Designing a minibinder against UreF

The target was the urease accessory protein UreF from Kickxellaceae, or possibly one domain of it: MNRETWLLWLLADSQLPTGGFVASAGLEAAMQAGLVHENALDTDRDSFVEFIRRSTQNQVRFALPFCSQAYEQISEQTILHRFSAVDDHHHAMVSSNSVAMRASVAQGGGLLSLFNRGYAQATFMADSRGQLCVAVAKRLQRLSRLGKIHAHWPTVFGFVCVALGIGLEHAQQLYMFQFVRQIFSAAIRLNLVGPLRAQALECDMQQLVDTLLARYAHLRVAFETMDDMLGESAVYTEPILELFQGMHDRLYSRIFNS

The starting design was a helical minibinder of 79 residues: GEEDAAEFEEISIQMNLMALAWADKKEAEAKEAGEPMDEVVDRAMDPSLMAELMIEEARRRGDLDLLKQYSRQLSRALA

Predicted structure:
């Protein structure tokens, strides 16, 4: 088995200490608002299936372009500057949704910490490229603690994948896989879907993800927000789901932080 | 072709390592002197830092070919 395949298995582990376990991607708020409810029968209008389909499309159209851009920036001579610009751009587009912003920064910080405390120590990271990535990652974490960068999940994920030598296509697939896994994990704990039906639905999600990636994986983000006004960049596609996600902190009871 | 791409990648790696080492050095100097760290940290994120480091390193070595090579790569990065 090659190293990339093994690393993909390691990163896909649902037990990673990145904060995904306490995040529902707005699902808990959508459930309490009545947008999503338990359905014993799977029909064309299953509210959970509709939620995950729409949320997955939004990730491909909005968040993934930042991951892809950050992945590609590591080959540039000004890595820290370009990472910060992409990260700031993402922050500008998500900061009005404090719940999504909080979740993204928490998970990004967690992944960066995992890389620095774990993967950075691996023997395959000892060559000159690996040592550059380790040095960059250490500095990114320090910059985050000093408030100089936000360390959002998409930008950190893209960086970590390229630092580990994961190919871009596999990094994009893994990004989408982990997002889907996060939603199903939350849905089971919220009793919106049984664990056995969840397994079948998770298998079915591959076709949707493959279709979305074939259509949108080429998207990137501009250096400045205004450059994205040309319509070839990240777009937030689910304003109603964003509204409910932003209301998460006002729930009477909650299992998740977001 | 592929040899040129690998050489370009290695030069890019060394340029970034030099920038990070410079930033670490300046932060240590500022900390020892009790000076504010924010300006030094902000410069580590500034593309102009790369230009200063590459030019100074090429001058320190007395290597005009290296200076031209670094300048060419920095012009591409700043575009």
């Amino acid at each position: 088995m090659n190293r990339e395949t093994w690393l993909l298995w390691l990163l896909a582990d649902s037990q990673l200490p990145t904060g995904g376990f306490v995040a529902s991607a707005g699902l808990e708020a959508a459930m309490q608002a009545g947008l999503v409810h338990e359905n014993a029968l799977d029909t064309d209008r299953d509210s959970f299936v509709e939620f995950i389909r729409r949320s997955t499309q939004n990730q491909v159209r909005f968040a993934l372009p930042f991951c892809s851009q950050a992945y590609e920036q590591i080959s540039e001579q000004t890595i820290l500057h370009r990472f910060s610009a992409v990260d700031d751009h993402h922050h500008a587009m998500v900061s009005s949704n404090s719940v999504a912003m909080r979740a993204s920064v928490a998970q990004g910080g967690g992944l960066l910490s995992l890389f620095n405390r774990g993967y950075a120590q691996a023997t395959f990271m000892a060559d000159s490229r690996g040592q550059l990535c380790v040095a960059v990652a250490k500095r990114l974490q320090r910059l985050s603690r000093l408030g100089k960068i936000h360390a959002h999940w998409p930008t950190v994920f893209g960086f970590v994948c390229v630092a580990l030598g994961i190919g871009l296509e596999h990094a994009q697939q893994l990004y989408m896989f982990q997002f889907v896994r996060q939603i199903f994990s939350a849905a089971i704990r919220l009793n919106l879907v049984g664990p056995l039906r969840a397994q079948a639905l998770e298998c079915d999600m591959q076709q949707l993800v493959d279709t979305l990636l074939a259509r949108y994986a080429h998207l990137r983000v501009a250096f400045e927000t205004m450059d994205d006004m040309l319509g070839e960049s990240a777009v937030y596609t689910e304003p109603i789901l964003e509204l409910f996600q932003g209301m998460h902190d006002r729930l009477y009871s909650r299992i998740f932080n977001s | 072709g592929e040899e040129d791409a690998a050489e370009f990648e290695e030069i890019s790696i060394q340029m970034n390592l030099m920038a990070l080492a410079w930033a670490d050095k300046k932060e240590a100097e500022a900390k020892e002197a009790g000076e504010p760290m924010d300006e030094v940290v902000d410069r580590a994120m500034d593309p102009s830092l790369m230009a200063e480091l590459m030019i100074e390193e090429a001058r320190r070595r007395g290597d005009l070919d290296l200076l031209k090579q670094y300048s060419r790569q920095l012009s591409r990065a700043l575009a």

The site had two main parts. One was a helical stretch of the target running from Ser128 to Leu146, with Lys148 in a loop just beyond. It offered hydrophobic side chains, including Leu132, Ala135 and Val136, alongside the positive charges of Arg129, Arg139 and Arg142. The other ran from the target's Glu76 to Arg82, passing through a short loop at Gln77 and Thr78. The binder's first helix lay mainly along the longer stretch, while its second reached from Lys148 across to the shorter one.

All structures and outcomes here were computed rather than measured, with binding judged from predicted interfaces. Each design was made from, and compared with, the best one so far, called the parent.

1. The first design changed the binder's alanine 77 to methionine. This alanine, in the third helix, made a backbone hydrogen bond to the target's Arg82. The prediction for this mutation was that binding stayed about where it was, and the parent was kept. Met77 rested against the target's Thr78, while the bond to Arg82 was no longer seen, so one modest contact may simply have replaced another.

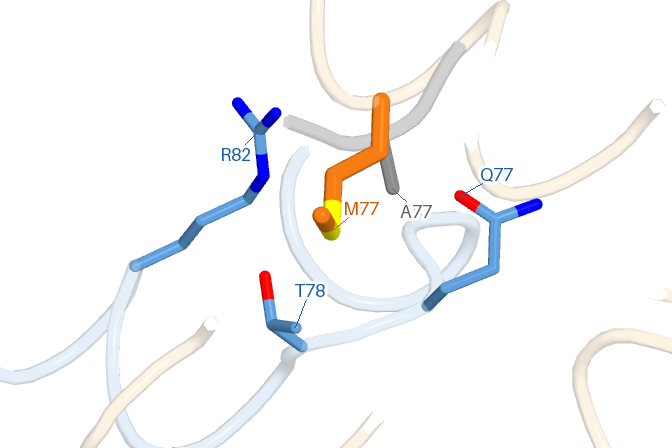
Alanine 77 to methionine near the target's Gln77, Thr78 and Arg82, with the old side chain in gray, the new one in orange and target residues in blue. Dashes in these pictures mark polar contacts in a single prediction; only those that persist from model to model count as bonds in the text.

2. Aspartate 38, in the binder's second helix, formed a salt bridge with the target's Lys148 and was changed to glutamate. The variant's predicted engagement with the target remained steady, and the parent stood. Glu38 kept the salt bridge and also leaned against the lysine. Both side chains are flexible, which probably let the pair accommodate the extra carbon at little gain or cost.

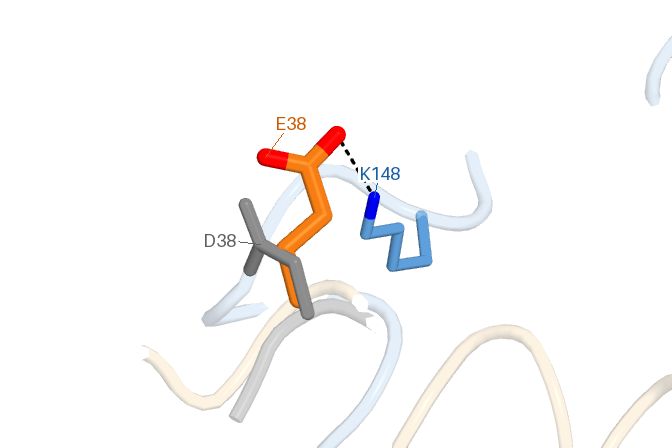
Aspartate 38 to glutamate, shown with the target's Lys148.

3. The next mutation was phenylalanine 8 to isoleucine, at a position in the first helix that had no lasting contact with the target. It was expected to leave affinity essentially intact and was not carried forward. Ile8 also stayed clear of the target. Elsewhere the binder's Asn16 lost touch with the target's Ile79, apparently with little consequence.

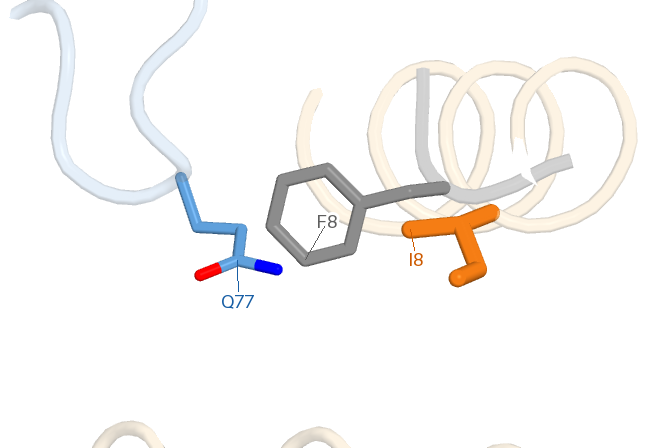
Phenylalanine 8 to isoleucine, shown with the target's Gln77.

4. This design combined leucine 17 to tryptophan, glutamate 27 to aspartate and methionine 45 to phenylalanine. In the parent, Leu17 sat against the target's Leu132, Glu27 formed salt bridges with Arg139 and Arg142, and Met45 touched Leu143. The variant was predicted to bind far less strongly and was discarded. It could not be placed reliably on the target, so its contacts could not be read. The bulky rings may have crowded the interface, or the shorter acid may have fallen short of the arginines, but the effects could not be separated.

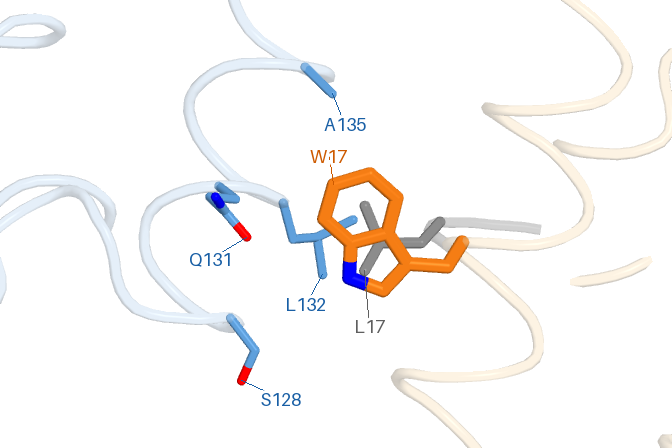
Leucine 17 to tryptophan, shown with the target's Ser128, Gln131, Leu132 and Ala135.

5. Asparagine 16 to glutamine, leucine 17 to histidine and valine 41 to glutamine were tried together. Asn16 had touched the target's Gln77, Ile79 and Leu132, Leu17 had met Leu132, and Val41 had lain against Lys148. Predicted binding went down sharply, and the parent remained. Again no trustworthy arrangement of the complex emerged. Replacing hydrophobic side chains with polar ones could have weakened the packing, although no single mutation could be blamed.

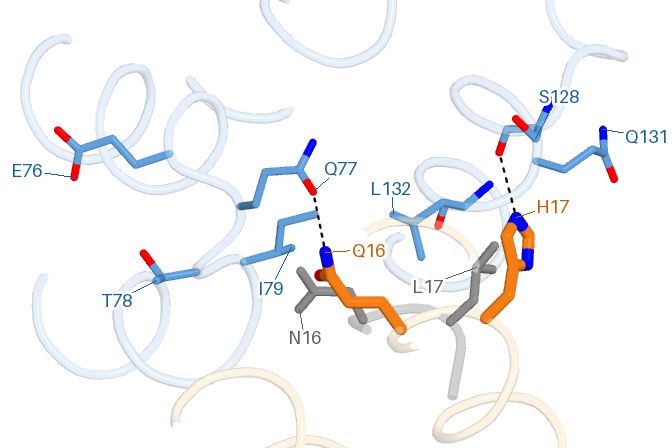
Asparagine 16 to glutamine and leucine 17 to histidine, with the target's Glu76 through Ile79, Ser128, Gln131 and Leu132.

6. The binder's aspartate 38, the salt-bridge partner of the target's Lys148, was now changed to proline. Modelled engagement with the target held about steady, and the mutation was not adopted. Pro38 made no persistent contact, and the binder shifted. Its Met37 reached the target's Leu146, while Asn16, Val41 and Met45 lost contact with Ile79, Lys148 and Leu143, respectively. Since both glutamate and proline were tolerated, the salt bridge from position 38 seemed dispensable, perhaps because exposed charge pairs compete with water.

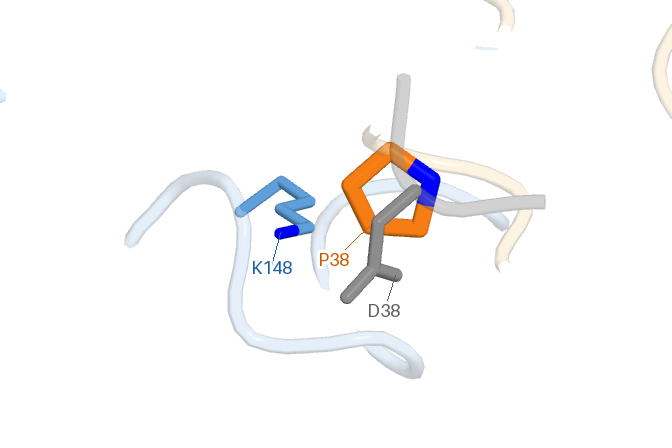
Aspartate 38 to proline, shown with the target's Lys148.

7. Aspartate 46, a second-helix residue with no regular partner on the target, was changed to glutamate. This mutation was expected to raise affinity, and the design became the parent. Glu46 had no regular partner either, so the contacts did not explain the gain. Glutamate generally suits a helix better than aspartate does, which offers a possible but untested reason.

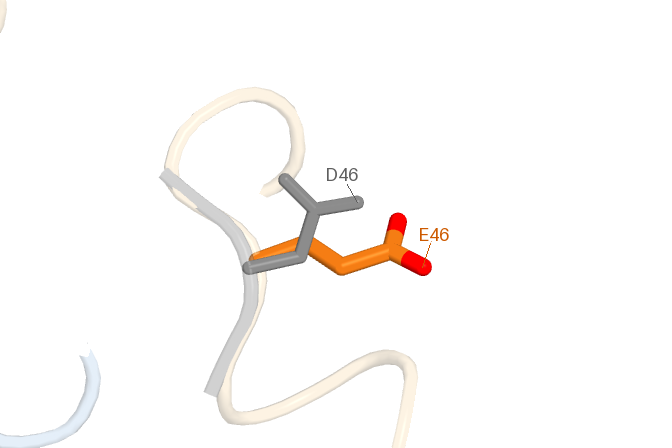
Aspartate 46 to glutamate, with no target residue close enough to be drawn.

8. The next design changed serine 48 to tyrosine, also in the second helix, where the serine had made no sustained contact with the target. The variant was predicted to bind much more strongly, and it took over as the parent. Tyr48 lay against the target's Leu80, and the binder settled into a different position. Its Leu49 also reached Leu80, Asp24 gained a salt bridge with Arg142, and Met45 moved from Leu143 to Arg139. The binder's Asn16 and Pro47 gave up contacts with Ile79 and His81, respectively. The aromatic ring likely covered hydrophobic surface that serine was too small to reach, though the repositioning may have contributed too.

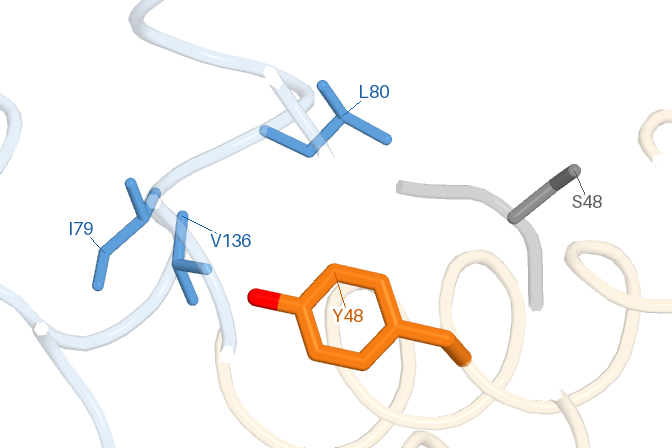
Serine 48 to tyrosine, with the old binder laid onto the new pose and the target's Ile79, Leu80 and Val136 drawn.

9. Isoleucine 13, in the first helix, was changed to glutamine. The isoleucine had nestled among the target's Ser128, Arg129 and Leu132. In the prediction, binding fell steeply, so the parent was retained. Gln13 still touched Ser128 and Arg129 but no longer Leu132. The binder also lost hydrogen bonds from Glu10 to Ser128 and from Glu52 to His81, along with the contact between its Arg59 and the target's Glu76. A polar amide was probably a poor cover for Leu132, and the disturbance appeared to spread across the interface.

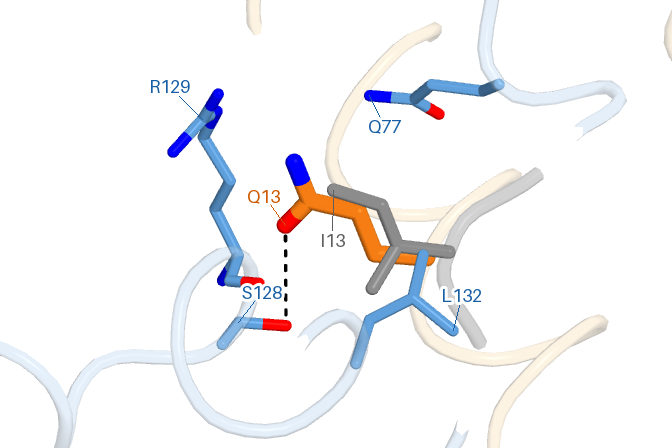
Isoleucine 13 to glutamine, shown with the target's Gln77, Ser128, Arg129 and Leu132.

10. This design changed only leucine 17 to glutamate, at the binder position that rested on the target's Leu132. Modelled engagement with the target faded a great deal, and the design was set aside. No dependable placement was found for the binder. A plausible reason is that pressing a carboxylate against a leucine strips away its water without supplying a polar partner.

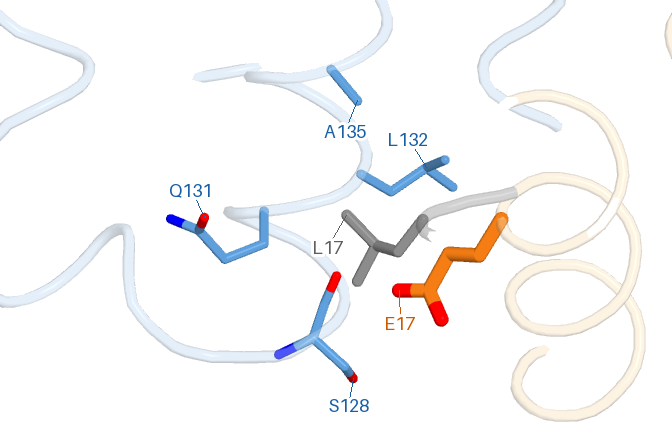
Leucine 17 to glutamate, shown with the target's Ser128, Gln131, Leu132 and Ala135.

11. Another design changed leucine 17 to phenylalanine, again opposite the target's Leu132. The mutation was expected to lower affinity greatly, and the leucine stayed. Phe17 kept the contact with Leu132 and added Gln131, but in the binder's second helix Leu49 lost the target's Leu80 and Leu53 lost His81. Hydrophobicity alone therefore seemed insufficient, and the larger ring may have pried the binder away. A need for leucine's size and shape as well as its nonpolar character would also fit the designs carrying tryptophan, histidine or glutamate here.

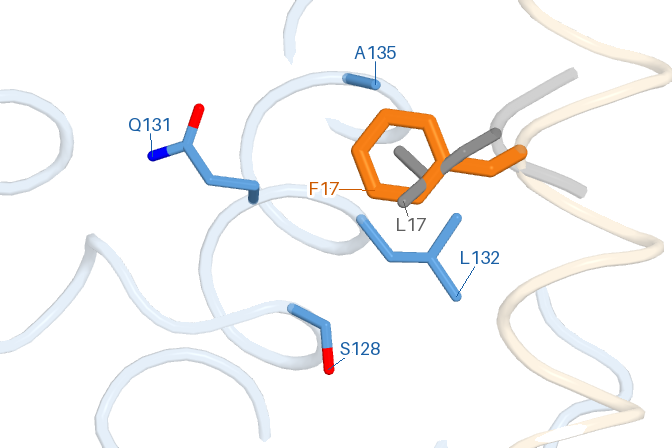
Leucine 17 to phenylalanine, shown with the target's Ser128, Gln131, Leu132 and Ala135.

12. Glutamate 10, which hydrogen-bonded from the first helix to the target's Ser128, was changed to serine. The variant was predicted to bind less strongly and did not replace the parent. Ser10 made no steady contact, and the binder's Leu49 and Leu53 came away from the target's Leu80 and His81 patch. Serine can form hydrogen bonds, but it was presumably too short to secure this end of the helix.

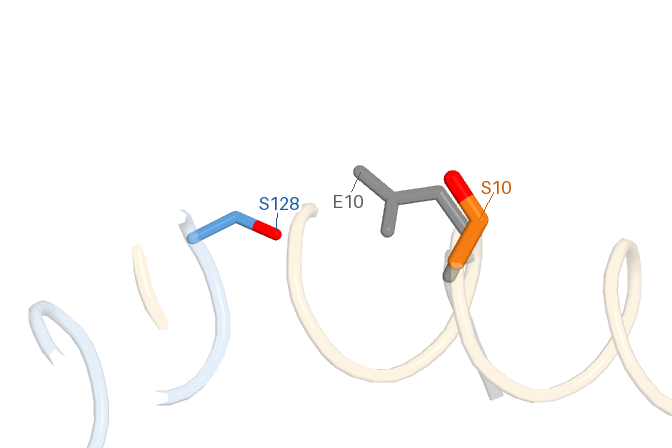
Glutamate 10 to serine, shown with the target's Ser128.

13. Asparagine 16 to leucine, lysine 31 to glutamate and leucine 49 to methionine came as a set. In the parent, Asn16 touched the target's Leu132 and hydrogen-bonded to the backbone of Gln77, Lys31 had no stable contact, and Leu49 met Leu80 and His81. Predicted binding went up, and all three mutations passed into the new parent. Leu16 kept Leu132 without the hydrogen bond, Met49 kept both partners, and Glu31 remained out of contact. The binder's Glu56 gained Thr78, while its Asp24 lost Arg142 and its Arg59 lost Glu76. Leucine may have covered Leu132 better, methionine may have fitted more easily, or the added negative charge may have suited this basic site. None was tested alone.

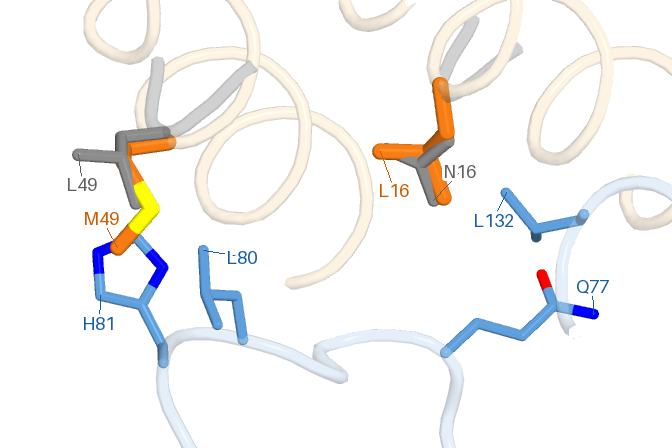
Leucine 49 to methionine and asparagine 16 to leucine, with the target's Gln77, Leu80, His81 and Leu132.

14. This design joined glutamine 14 to leucine, glutamate 52 to leucine and glutamate 56 to asparagine. Gln14 only grazed the target's Ser128. Glu52 lay along Thr78, Ile79 and Leu80, hydrogen-bonding to His81 and to the backbone from Ile79 through His81. Glu56 touched Thr78 and formed a salt bridge with Arg82. Computed engagement with the target faded severely, and the parent was kept. Leu14 still grazed Ser128, Leu52 merely brushed Gln77, and Asn56 had no consistent partner. The binder's Leu20 also lost Val136 and Arg139, and Asp38 lost its bridge to Lys148. Backbone NH groups at the start of a helix welcome a carboxylate, and leucine cannot accept their hydrogen bonds. Losing that network was a likely cause, although Glu52 was never changed alone.

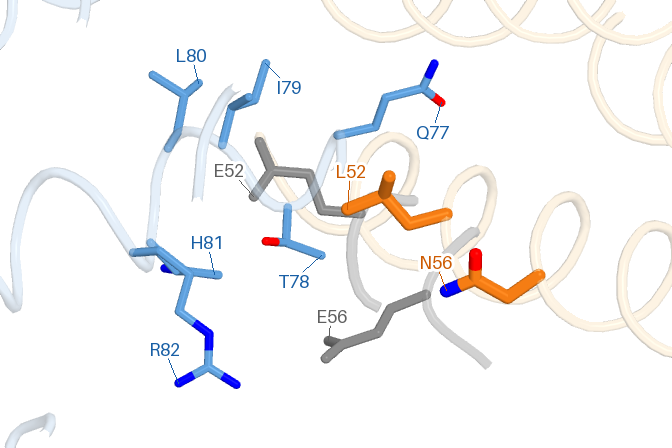
Glutamate 52 to leucine and glutamate 56 to asparagine, with the target's Gln77 through Arg82.

15. Alanine 23, a first-helix residue in faint contact with the target's Arg139, was changed to asparagine. The mutation was expected to lower affinity and was not kept. Asn23 touched Arg139 just as lightly, so the contacts left the decline unexplained. Asparagine's weaker preference for helices may have played a part.

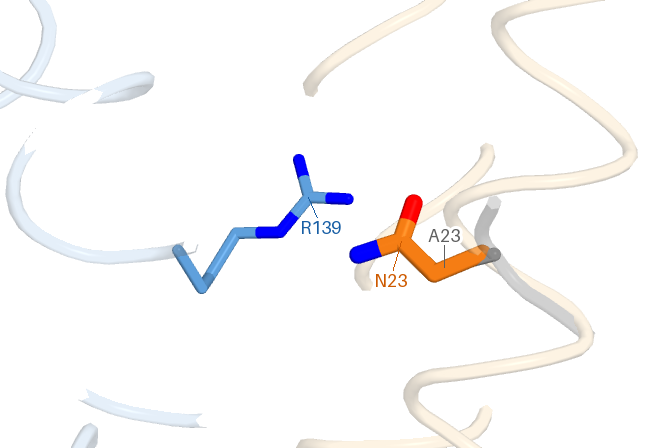
Alanine 23 to asparagine, shown with the target's Arg139.

The best design overall was design 13, which had a confidently modelled interface and was predicted to bind far more strongly than the start. It carried aspartate 46 to glutamate, serine 48 to tyrosine, asparagine 16 to leucine, lysine 31 to glutamate and leucine 49 to methionine.

Its sequence was: GEEDAAEFEEISIQMLLMALAWADKKEAEAEEAGEPMDEVVDRAMEPYMMAELMIEEARRRGDLDLLKQYSRQLSRALA

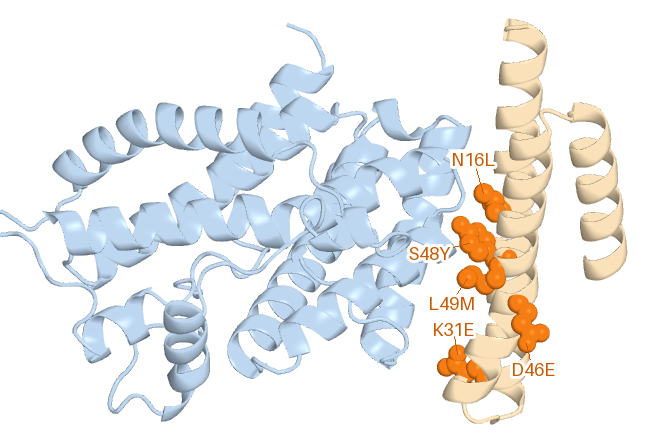
The whole final complex, with the target in pale blue, the binder in pale orange and side chains that differ from the start as orange spheres.

For this target, the predictions favored a closely fitted aliphatic surface on the binder's first helix. Ile13, Leu16 and Leu17 surrounded the target's Leu132, and Leu20 continued along Ala135, Val136 and Arg139. On the second helix they favored a large aromatic side chain, Tyr48, against the target's Leu80, with hydrophobic Met49 and Leu53 extending the cover to His81.

Around these patches, the favored design placed acidic side chains within reach of polar partners. The binder's Glu10 met Ser128, Glu52 met the backbone from Ile79 through His81, and Glu56 met Arg82. Its Asp24 and Glu27 paired with Arg139, and Glu27 with Arg142 as well. Its Asp38 and Asp42 paired with Lys148, though position 38 tolerated change. Away from the contacts, glutamate was preferred to aspartate at binder position 46.

The predictions argued against glutamine at binder position 13, a charge or a ring at 17, a short serine at 10 and asparagine at 23. With less certainty about which mutation mattered, they also argued against giving up the glutamates at 52 and 56.